# Antibody substitutions at the surface of an ABM domain protein

The antibody Fv covers a mixed surface on an ABM domain-containing protein from Actinomyces. Helices and a neighbouring strand present hydrophobic side chains, and an acidic stretch runs from the end of a helix into a loop. All structures and binding effects described here are predicted by computation, and none is measured.

Target sequence: MITIIATFAVPEANRERFVELGRRLVAGSLAEVGNVSYQFVVSREDAGAFAFVEGWADAAAIDAHNASEHFTTLIPRLVELSDEAPVITQYEEV

Starting antibody: VH: QVQLVQSGAEVKKPGASVKVSCKAFGYSFKSRRMHWVRQAPGQGLEWVGWINTKRGDTNYAQKFQGRVTMTRDTSISTAYMELSRLRSDDTAVYYCARWSKKEKDKKNRQYWGQGTMVTVSS VL: DIQMTQSPSSVSASVGDRVTIACRASQSIGLLANWYQQRPGKAPQLLIYAASLLASGVPSRFSGSGSGTDFTLTINSLQPEDFATYYCQQSYGGTYTFGGGTKLEIK

Structure prediction before any mutation:
């Protein structure tokens, strides 16, 4: 099991659109066979700090996700709404 | 118009420190990360790190951990990069850059400073 | 450690030619690859972000493609101003690694 935390910084003017597209990314990602979990959250301390907290069965599941239509269609749009490239970090359970 | 203006060239001896400044113009300082990139003469680009100019948090390339410090002064829209314990292979042009800003065409753009030559020689 | 391996290191071409430059990441970086142009004596300029998106003001003869580990920059119908050095870069994991560069020279 691999956990991914992807964080985005989003200016106020873009937040409503970002949430709309992010929810579509969640819906597509939850339908993937290799997906264990996929949660879209916002910081309680900073209304512009969003994250996707993701669980994947293995590296092959992540590769399939990165090649999916919803990922390849939605990620560029989410990046365009953001201040800069997201910070994406992968974790393994200890 | 967004513009980044860097401090002038520096000549330093091995073991010294250098602090390069980057002043931002055009209403963008607190909204984006400021990146630092260097280029040794005749060599490729090397990313040094970034600072979040709003929050002040930093991320440095592994190679520079423990020798680089990035700071900012929001009151004068200026970012700083300080490199300590200088060696001759730190001789390079040091650039500041801000990664993206939406334009009227809804596309990202980057703005780069003019570069600061730092020469380290005995 | 995400390495970006860029090829070729140099290429000689004529005005009007089509040129392709390749970049490989040491691990999957999704779509988080950028391309830069650097003219002699100038700061680098962003050409492509998110693998295929043109930066503001970049002519349509530039295009980018790829995902995962393999990325390509294509320049269709070279112009005199395109003779420069080109760099790929990953922006995954909050760090930014450049490729070694490709010098595009006039034939």
């Amino acid at each position: 099991m691999i956990t991914i935390i992807a964080t985005f910084a989003v200016p106020e003017a873009n937040r409503e659109r970002f949430v709309e597209l992010g929810r579509r990314l969640v819906a597509g990602s939850l339908a993937e066979v290799g997906n264990v979990s996929y949660q879209f959250v916002v910081s309680r301390e900073d209304a512009g700090a969003f994250a996707f907290v993701e669980g994947w069965a293995d590296a092959a599941a992540i590769d399939a996700h990165n090649a999916s239509e919803h990922f390849t269609t939605l990620i560029p749009r989410l990046v365009e709404l953001s201040d800069e490239a997201p910070v994406i970090t992968q974790y393994e359970e200890v | 118009q967004v513009q980044l203006v860097q401090s002038g060239a520096e000549v330093k001896k091995p073991g010294a420190s250098v602090k390069v400044s980057c002043k931002a113009f055009g209403y963008s300082f607190k909204s984006r990360r400021m990146h630092w990139v260097r280029q040794a003469p005749g060599q490729g680009l090397e990313w040094v790190g970034w600072i979040n100019t709003k929050r002040g948090d930093t991320n440095y390339a592994q190679k520079f951990q423990g020798r680089v410090t990035m700071t900012r002064d929001t009151s004068i829209s200026t970012a700083y990069m300080e490199l300590s314990r200088l060696r001759s292979d730190d001789t390079a042009v040091y650039y500041c850059a801000r990664w993206s800003k939406k334009e009227k065409d809804k596309k990202n753009r980057q703005y780069w400073g003019q570069g600061t030559m730092v020469t380290v020689s005995s | 450690d995400i390495q970006m391996t860029q090829s070729p290191s140099s290429v000689s071409a004529s005005v009007g030619d089509r040129v392709t430059i390749a970049c490989r990441a040491s691990q999957s970086i999704g779509l988080l690859a950028n391309w830069y142009q650097q003219r002699p004596g100038k700061a680098p300029q962003l050409l492509i972000y998110a693998a295929s998106l043109l930066a503001s003001g970049v002519p349509s003869r530039f295009s980018g493609s790829g995902s995962g580990t393999d990325f390509t920059l294509t320049i269709n119908s070279l112009q005199p101003e395109d003779f420069a050095t080109y760099y790929c870069q990953q922006s995954y994991g909050g760090t930014y690694t450049f490729g070694g560069g490709t010098k595009l020279e006039i034939k």

Numbering is sequential along each chain. The prefixes H: and L: mark the antibody's heavy and light chains, and unprefixed residues belong to the target. Initially, the heavy chain engages Glu80, Asp83 and Glu84, while the light chain covers Phe71, Pro76, Pro86 and Ile88.

## 1. L:Leu31→Ile and L:Tyr92→Ser

In the starting design, L:Leu31 of CDR-L1 rests against Phe71 and Pro76, while L:Tyr92 of CDR-L3 contacts Ile88 and hydrogen-bonds to Gln90. With isoleucine and serine in their places, predicted affinity is far lower. No reliable binding geometry emerges. Losing the tyrosine's contacts may contribute, but the two effects cannot be separated.

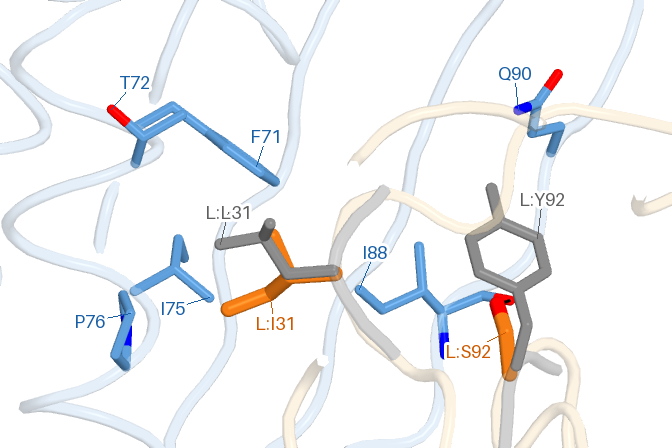
L:Leu31→Ile and L:Tyr92→Ser, with old side chains in gray, new ones in orange, and target residues including Phe71, Pro76, Ile88 and Gln90 in blue. Each close-up shows one of several predicted models, with close polar atoms joined by dashes; the text goes by what most predictions agree on, which may be fewer bonds.

## 2. Substitutions in CDR-L1 and CDR-L3

This candidate combines L:Leu31→Tyr, L:Leu32→Lys, L:Tyr92→His and L:Gly93→Leu. Besides the positions just described, it alters L:Leu32, which covers Pro86 and Ile88, and L:Gly93, which grazes Val87 and Ile88. The set is predicted to be strongly deleterious, so the starting design stands. The antibody cannot be placed with confidence. One plausible cost is bringing a charged lysine against nonpolar side chains.

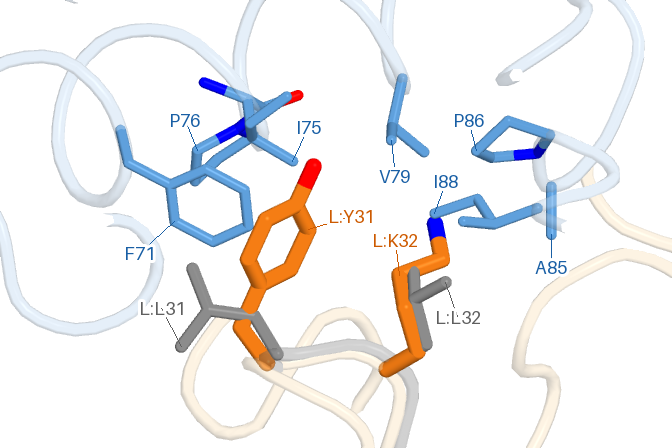
L:Leu31→Tyr and L:Leu32→Lys, overlaid on the earlier pose, near Phe71, Pro76, Pro86 and Ile88.

## 3. Substitutions in CDR-H1, CDR-H3 and CDR-L1

H:Arg32→Gly and H:Asn108→Leu accompany L:Leu31→Val and L:Leu32→Phe. The arginine forms a salt bridge and a backbone hydrogen bond with Asp83, the asparagine has no persistent contact, and the leucines cover the hydrophobic patch. Predicted affinity increases, and this becomes the best design so far.

L:Val31 meets Thr72, Ile75 and Pro76, while L:Phe32 spans Phe71, Ile75, Pro86 and Ile88. L:Ala50 settles against Pro76, and H:Leu108 brushes Val79, Ser82 and Asp83. Fuller hydrophobic coverage may outweigh the lost arginine contacts, although no single substitution can be credited.

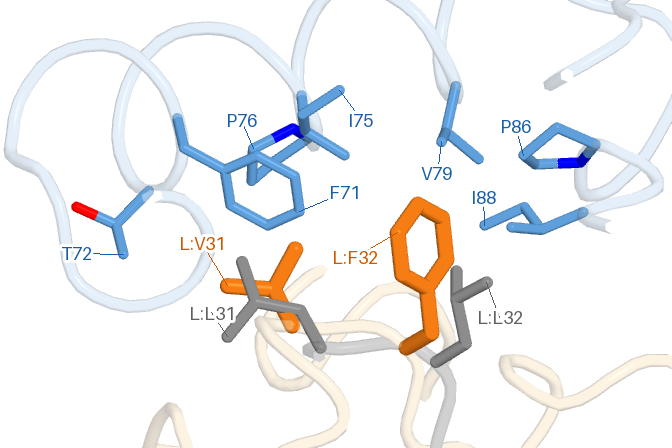
L:Leu32→Phe and L:Leu31→Val among Phe71, Thr72, Ile75, Pro76, Pro86 and Ile88.

## 4. H:Arg33→Lys

H:Arg33 in CDR-H1 lies against Glu84, forms a salt bridge with it, and hydrogen-bonds to the Ala85 backbone. Lysine is predicted to destabilize the complex severely, and the model yields no dependable pose. Charge alone appears insufficient, perhaps because arginine's broad guanidinium group can engage carboxylate and backbone together.

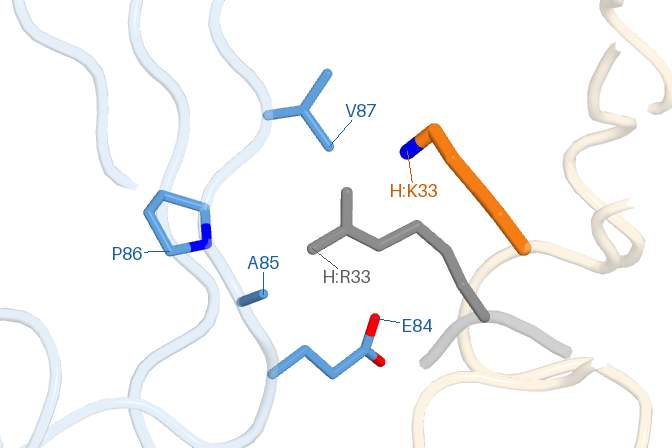
H:Arg33→Lys beside Glu84, Ala85, Pro86 and Val87.

## 5. L:Val31→Thr

Threonine puts a hydroxyl in place of a methyl on the valine that contacts Thr72, Ile75 and Pro76. Predicted affinity decreases sharply relative to candidate 3, and the new contacts are uncertain. Since the side chains have nearly the same shape, the likely penalty is burial of a polar group.

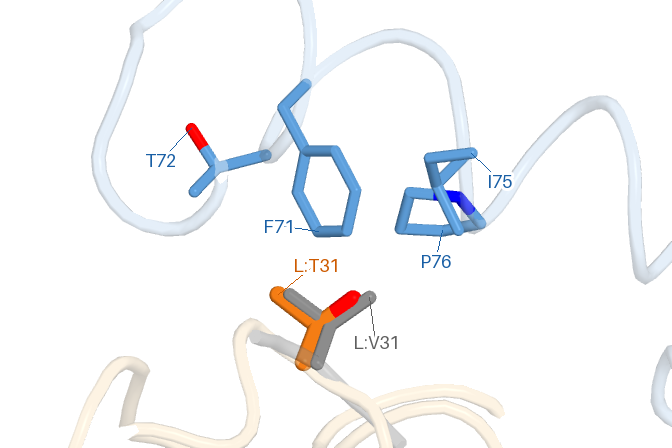
L:Val31→Thr, superimposed on the earlier pose, with Phe71, Thr72, Ile75 and Pro76.

## 6. L:Tyr92→Leu

In candidate 3, L:Tyr92 leans on Ile88. Leucine here is predicted to be highly deleterious, leaving the binding orientation unresolved. Hydrophobicity by itself seems inadequate. The position may need the ring's reach, or the hydroxyl that bonds to Gln90 in the starting design.

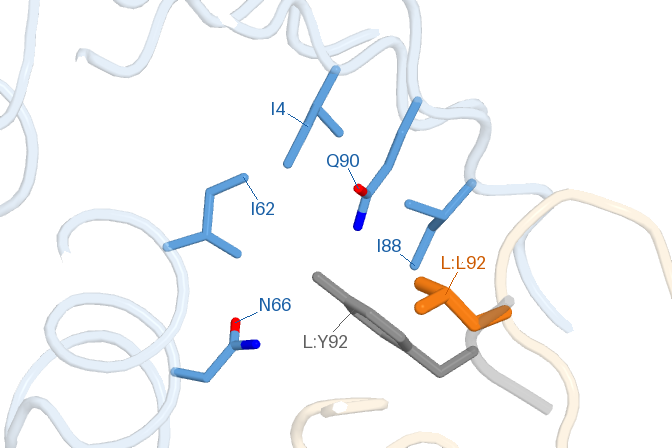
L:Tyr92→Leu near Ile4, Ile62, Asn66, Ile88 and Gln90.

## 7. H:Lys101→Arg

H:Lys101 in CDR-H3 hydrogen-bonds to the backbone of Glu80. With arginine, predicted affinity is much higher, and the substitution is carried forward. H:Arg101 bonds to the backbone at both Glu80 and Ser82. Carbonyls at the end of a helix often lack internal partners, and a guanidinium group probably satisfies them with better geometry than an amine does.

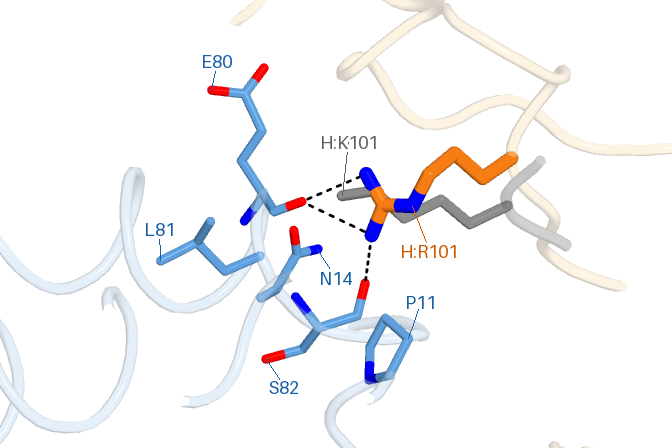
H:Lys101→Arg with Pro11, Asn14, Glu80, Leu81 and Ser82.

## 8. Substitutions in CDR-H3, CDR-L2 and CDR-L3

The reversions H:Arg101→Lys and H:Leu108→Asn join L:Leu53→Val and L:Tyr92→Thr. Alongside the arginine's backbone bonds, H:Leu108 contacts Val79, L:Leu53 covers Pro76 and Glu80, and L:Tyr92 engages Ile88 and Gln90. The combination is predicted to destabilize the complex greatly, so candidate 7 is retained.

H:Lys101 keeps the same backbone partners, but H:Asn108 makes only glancing contacts, L:Val53 reaches Pro76 alone, and L:Thr92 scarcely meets Ile88. L:Phe32 loses Phe71, and Glu80 exchanges a hydrogen bond from L:Tyr49 for a salt bridge with H:Lys107. Poorer packing by the shorter side chains is a likely cause.

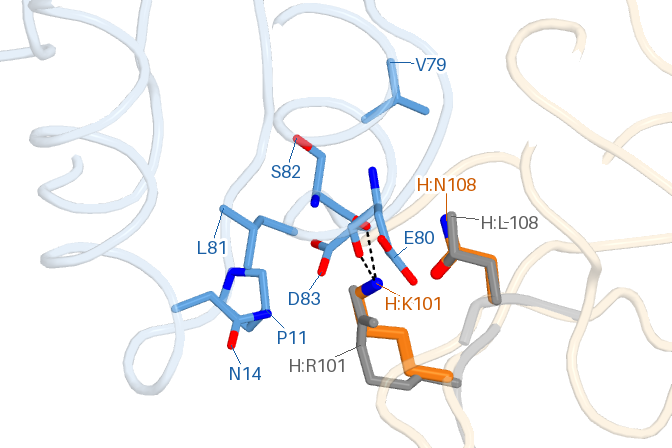
H:Arg101→Lys and H:Leu108→Asn near Val79, Glu80, Ser82 and Asp83.

## 9. H:Ser31→Lys and L:Ser91→Thr

H:Ser31 has no lasting target contact, and L:Ser91 only skims Ala85. The paired substitutions are predicted to be beneficial, giving a new best design so far.

H:Lys31 lightly touches Asp83, and L:Thr91 grazes Ala85 and Pro86. Meanwhile, H:Leu108 loosens from Val79 and L:Tyr49 loses its hydrogen bond to Glu80. Positive charge near the acidic loop or the added methyl may help, but these faint contacts do not clearly explain the gain.

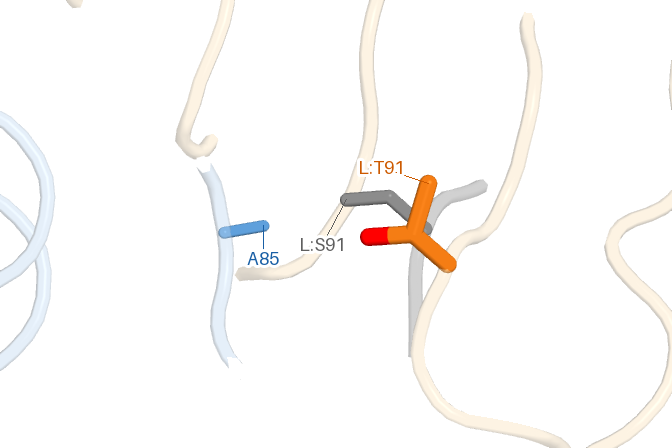
L:Ser91→Thr next to Ala85.

## 10. L:Val31→Phe

An aromatic ring replaces the valine seated against Thr72, Ile75 and Pro76. Predicted affinity is far lower than for candidate 9. L:Phe31 contacts Phe71 and Thr72 but gives up Ile75 and Pro76. L:Ala50 also loses Pro76, while H:Leu108 gains Asp83. The ring is probably too bulky to let the light chain sit closely on the helix.

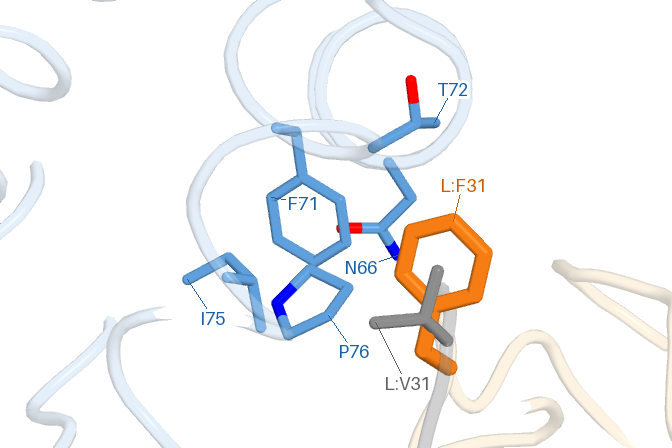
L:Val31→Phe with Asn66, Phe71, Thr72, Ile75 and Pro76.

## 11. Substitutions in the heavy-chain loops and CDR-L1

H:Lys30→Thr, H:Thr53→Asn and H:Arg109→Lys change residues without steady target contacts, and L:Gly30→Ala changes one that brushes Asn66 and Phe71. Predicted affinity decreases steeply, and the candidate is discarded. The new heavy-chain residues remain out of contact, while L:Ala30 rests against Asn66 and Phe71 and L:Ala50 gains Val79. These contacts do not account for the loss.

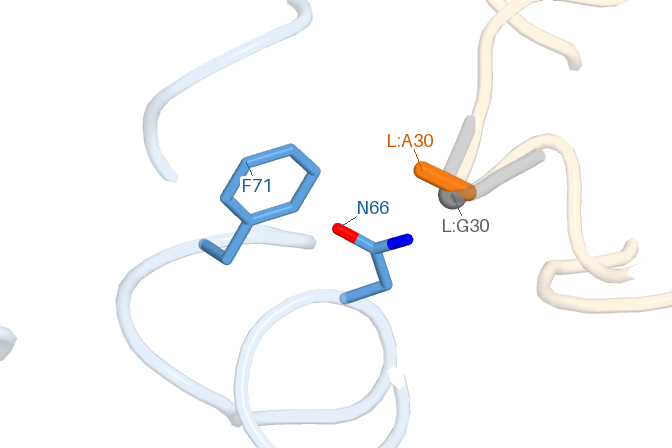
L:Gly30→Ala beside Asn66 and Phe71.

## 12. L:Ile29→Val and L:Leu53→Asn

L:Ile29 makes marginal contact with Asn66, and L:Leu53 in CDR-L2 lies over Pro76 and Glu80. The pair is predicted to be neutral, so candidate 9 remains the best design so far. L:Val29 has no regular contact, and L:Asn53 hydrogen-bonds to the Pro76 backbone. This bond, with new packing of H:Leu108 against Asp83 and L:Ala50 against Val79, may offset the missing leucine.

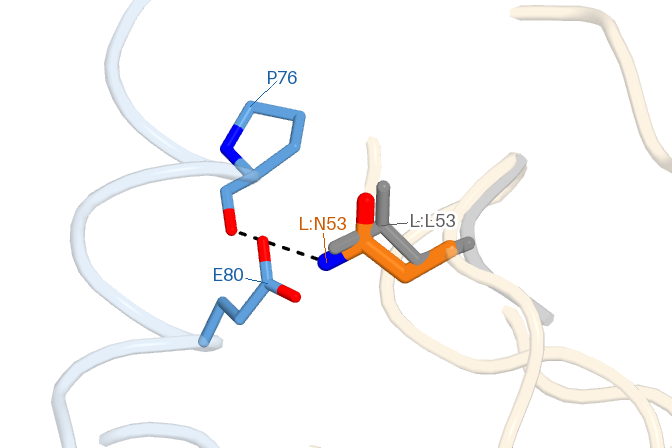
L:Leu53→Asn beside Pro76 and Glu80.

## 13. Substitutions in CDR-H1, CDR-L1 and the light framework

This candidate carries H:Gly32→Arg, H:His35→Lys, L:Ser28→Thr and L:Tyr49→Lys. The glycine grazes Glu84, the histidine hydrogen-bonds to it, the serine bonds to Asn66, and the tyrosine covers Val79 and Glu80. Together the substitutions are predicted to be severely deleterious, and none is kept.

H:Arg32 forms a salt bridge with Asp83, as do H:Lys35 with Glu84 and L:Lys49 with Glu80, while L:Thr28 retains the Asn66 bond. However, Glu84 loses its salt bridge to H:Arg33 and its packing with H:Trp99. Crowded positive charges may disrupt an arrangement worth more than the new ion pairs.

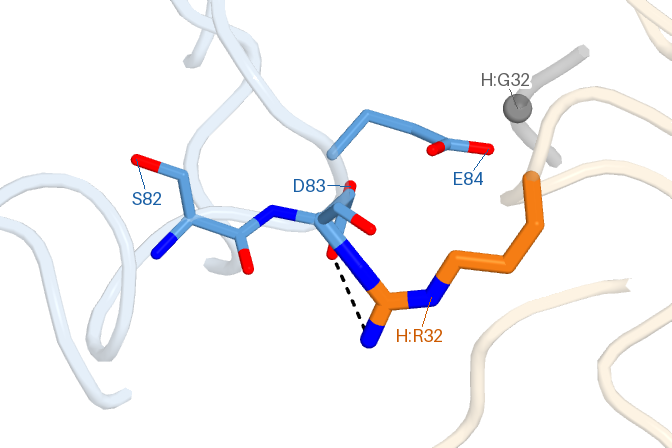
H:Gly32→Arg with Ser82, Asp83 and Glu84.

## 14. Substitutions in CDR-H3 and CDR-L1

Here H:Arg101→Ser and H:Leu108→Asp accompany L:Ile29→Val and L:Phe32→Trp. The arginine bonds to the backbone of Glu80, Leu81 and Ser82, the leucine skirts the acidic stretch, the isoleucine grazes Asn66, and the phenylalanine spans the hydrophobic patch. Relative to candidate 9, predicted affinity is much lower.

No trustworthy pose results. Serine may be too short for the backbone bonds, aspartate may be repelled by nearby carboxylates, and tryptophan may be too large.

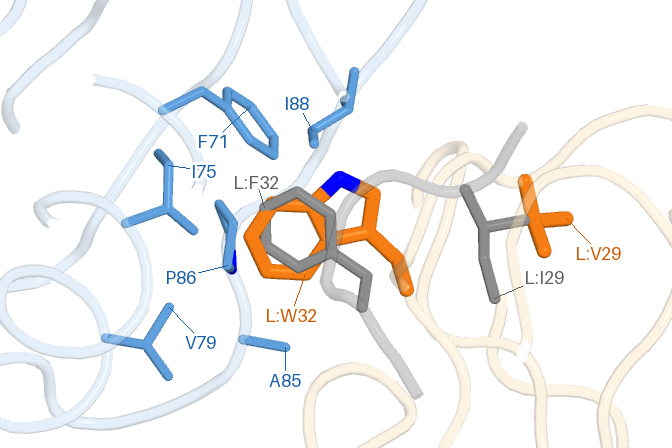
L:Phe32→Trp and L:Ile29→Val, shown with Phe71, Ile75, Pro86 and Ile88.

## 15. Substitutions in CDR-H3 and the light-chain loops

H:Gln110→Met and L:Thr95→Pro, at positions lacking stable contacts, are combined with L:Gly30→Ala, near Asn66 and Phe71, and L:Leu53→Asn, over Pro76 and Glu80. Predicted affinity is essentially unchanged, and the candidate is not adopted.

L:Ala30 meets Asn66 and Phe71, and L:Asn53 touches Pro76 and bonds to its backbone. H:Leu108 gains Asp83 and L:Ala50 gains Val79, but L:Ser28 loses its Asn66 bond. These changes may cancel. The tolerance of L:Ala30 here suggests that it does not alone explain candidate 11.

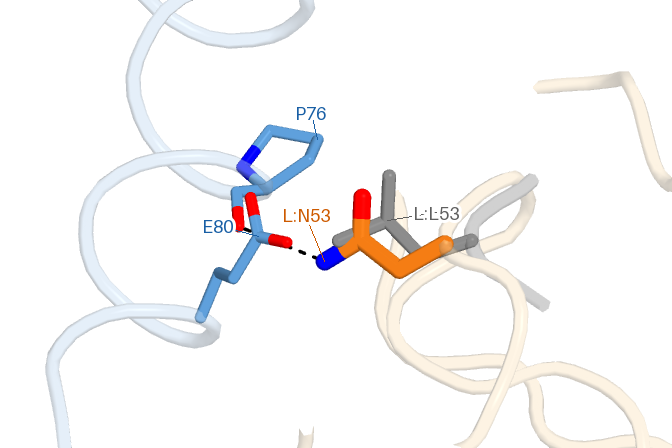
L:Leu53→Asn with Pro76 and Glu80.

## The resulting interface

Candidate 9 is the best overall, with far higher predicted affinity than the starting antibody and a confidently modelled interface. It carries H:Ser31→Lys, H:Arg32→Gly, H:Lys101→Arg, H:Asn108→Leu, L:Leu31→Val, L:Leu32→Phe and L:Ser91→Thr.

Final antibody: VH: QVQLVQSGAEVKKPGASVKVSCKAFGYSFKKGRMHWVRQAPGQGLEWVGWINTKRGDTNYAQKFQGRVTMTRDTSISTAYMELSRLRSDDTAVYYCARWSRKEKDKKLRQYWGQGTMVTVSS VL: DIQMTQSPSSVSASVGDRVTIACRASQSIGVFANWYQQRPGKAPQLLIYAASLLASGVPSRFSGSGSGTDFTLTINSLQPEDFATYYCQQTYGGTYTFGGGTKLEIK

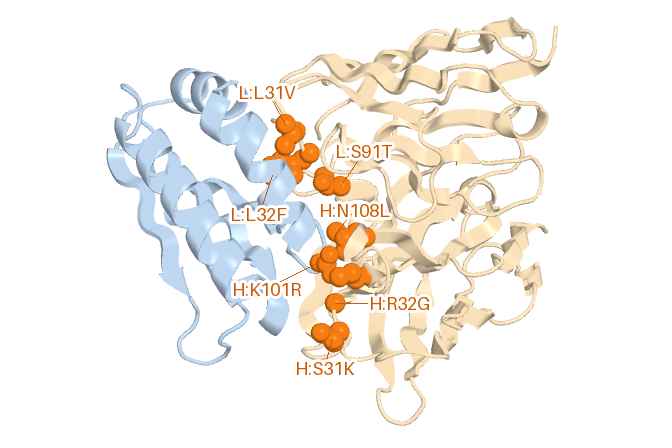
The whole final complex, with the target in pale blue, the antibody in pale orange, and side chains that differ from the start as orange spheres.

Along the acidic stretch, the predictions favor precisely placed arginines. H:Arg33 holds Glu84 with support from H:His35 and H:Trp99, while H:Arg101 engages the backbone from Glu80 to Ser82. Lysine is predicted to be much poorer at either arginine position.

On the hydrophobic patch, they favor a compact nonpolar residue at L:31, best met by valine, and tyrosine at L:92 against Ile88 and Gln90. Phenylalanine at L:32 links helix and strand, though its contribution is never isolated. L:Tyr49 and L:Ala50 extend the helix coverage, H:Trp50 contacts Val87, and L:53 appears to accept either leucine or asparagine.

The predictions argue against polar or bulky residues at L:31 and against smaller replacements for L:Tyr92. More tentatively, because the evidence comes from combined substitutions, they disfavor charge against the hydrophobic patch, acidic residues facing the acidic loop, and new salt bridges that disturb the existing contacts around Glu84.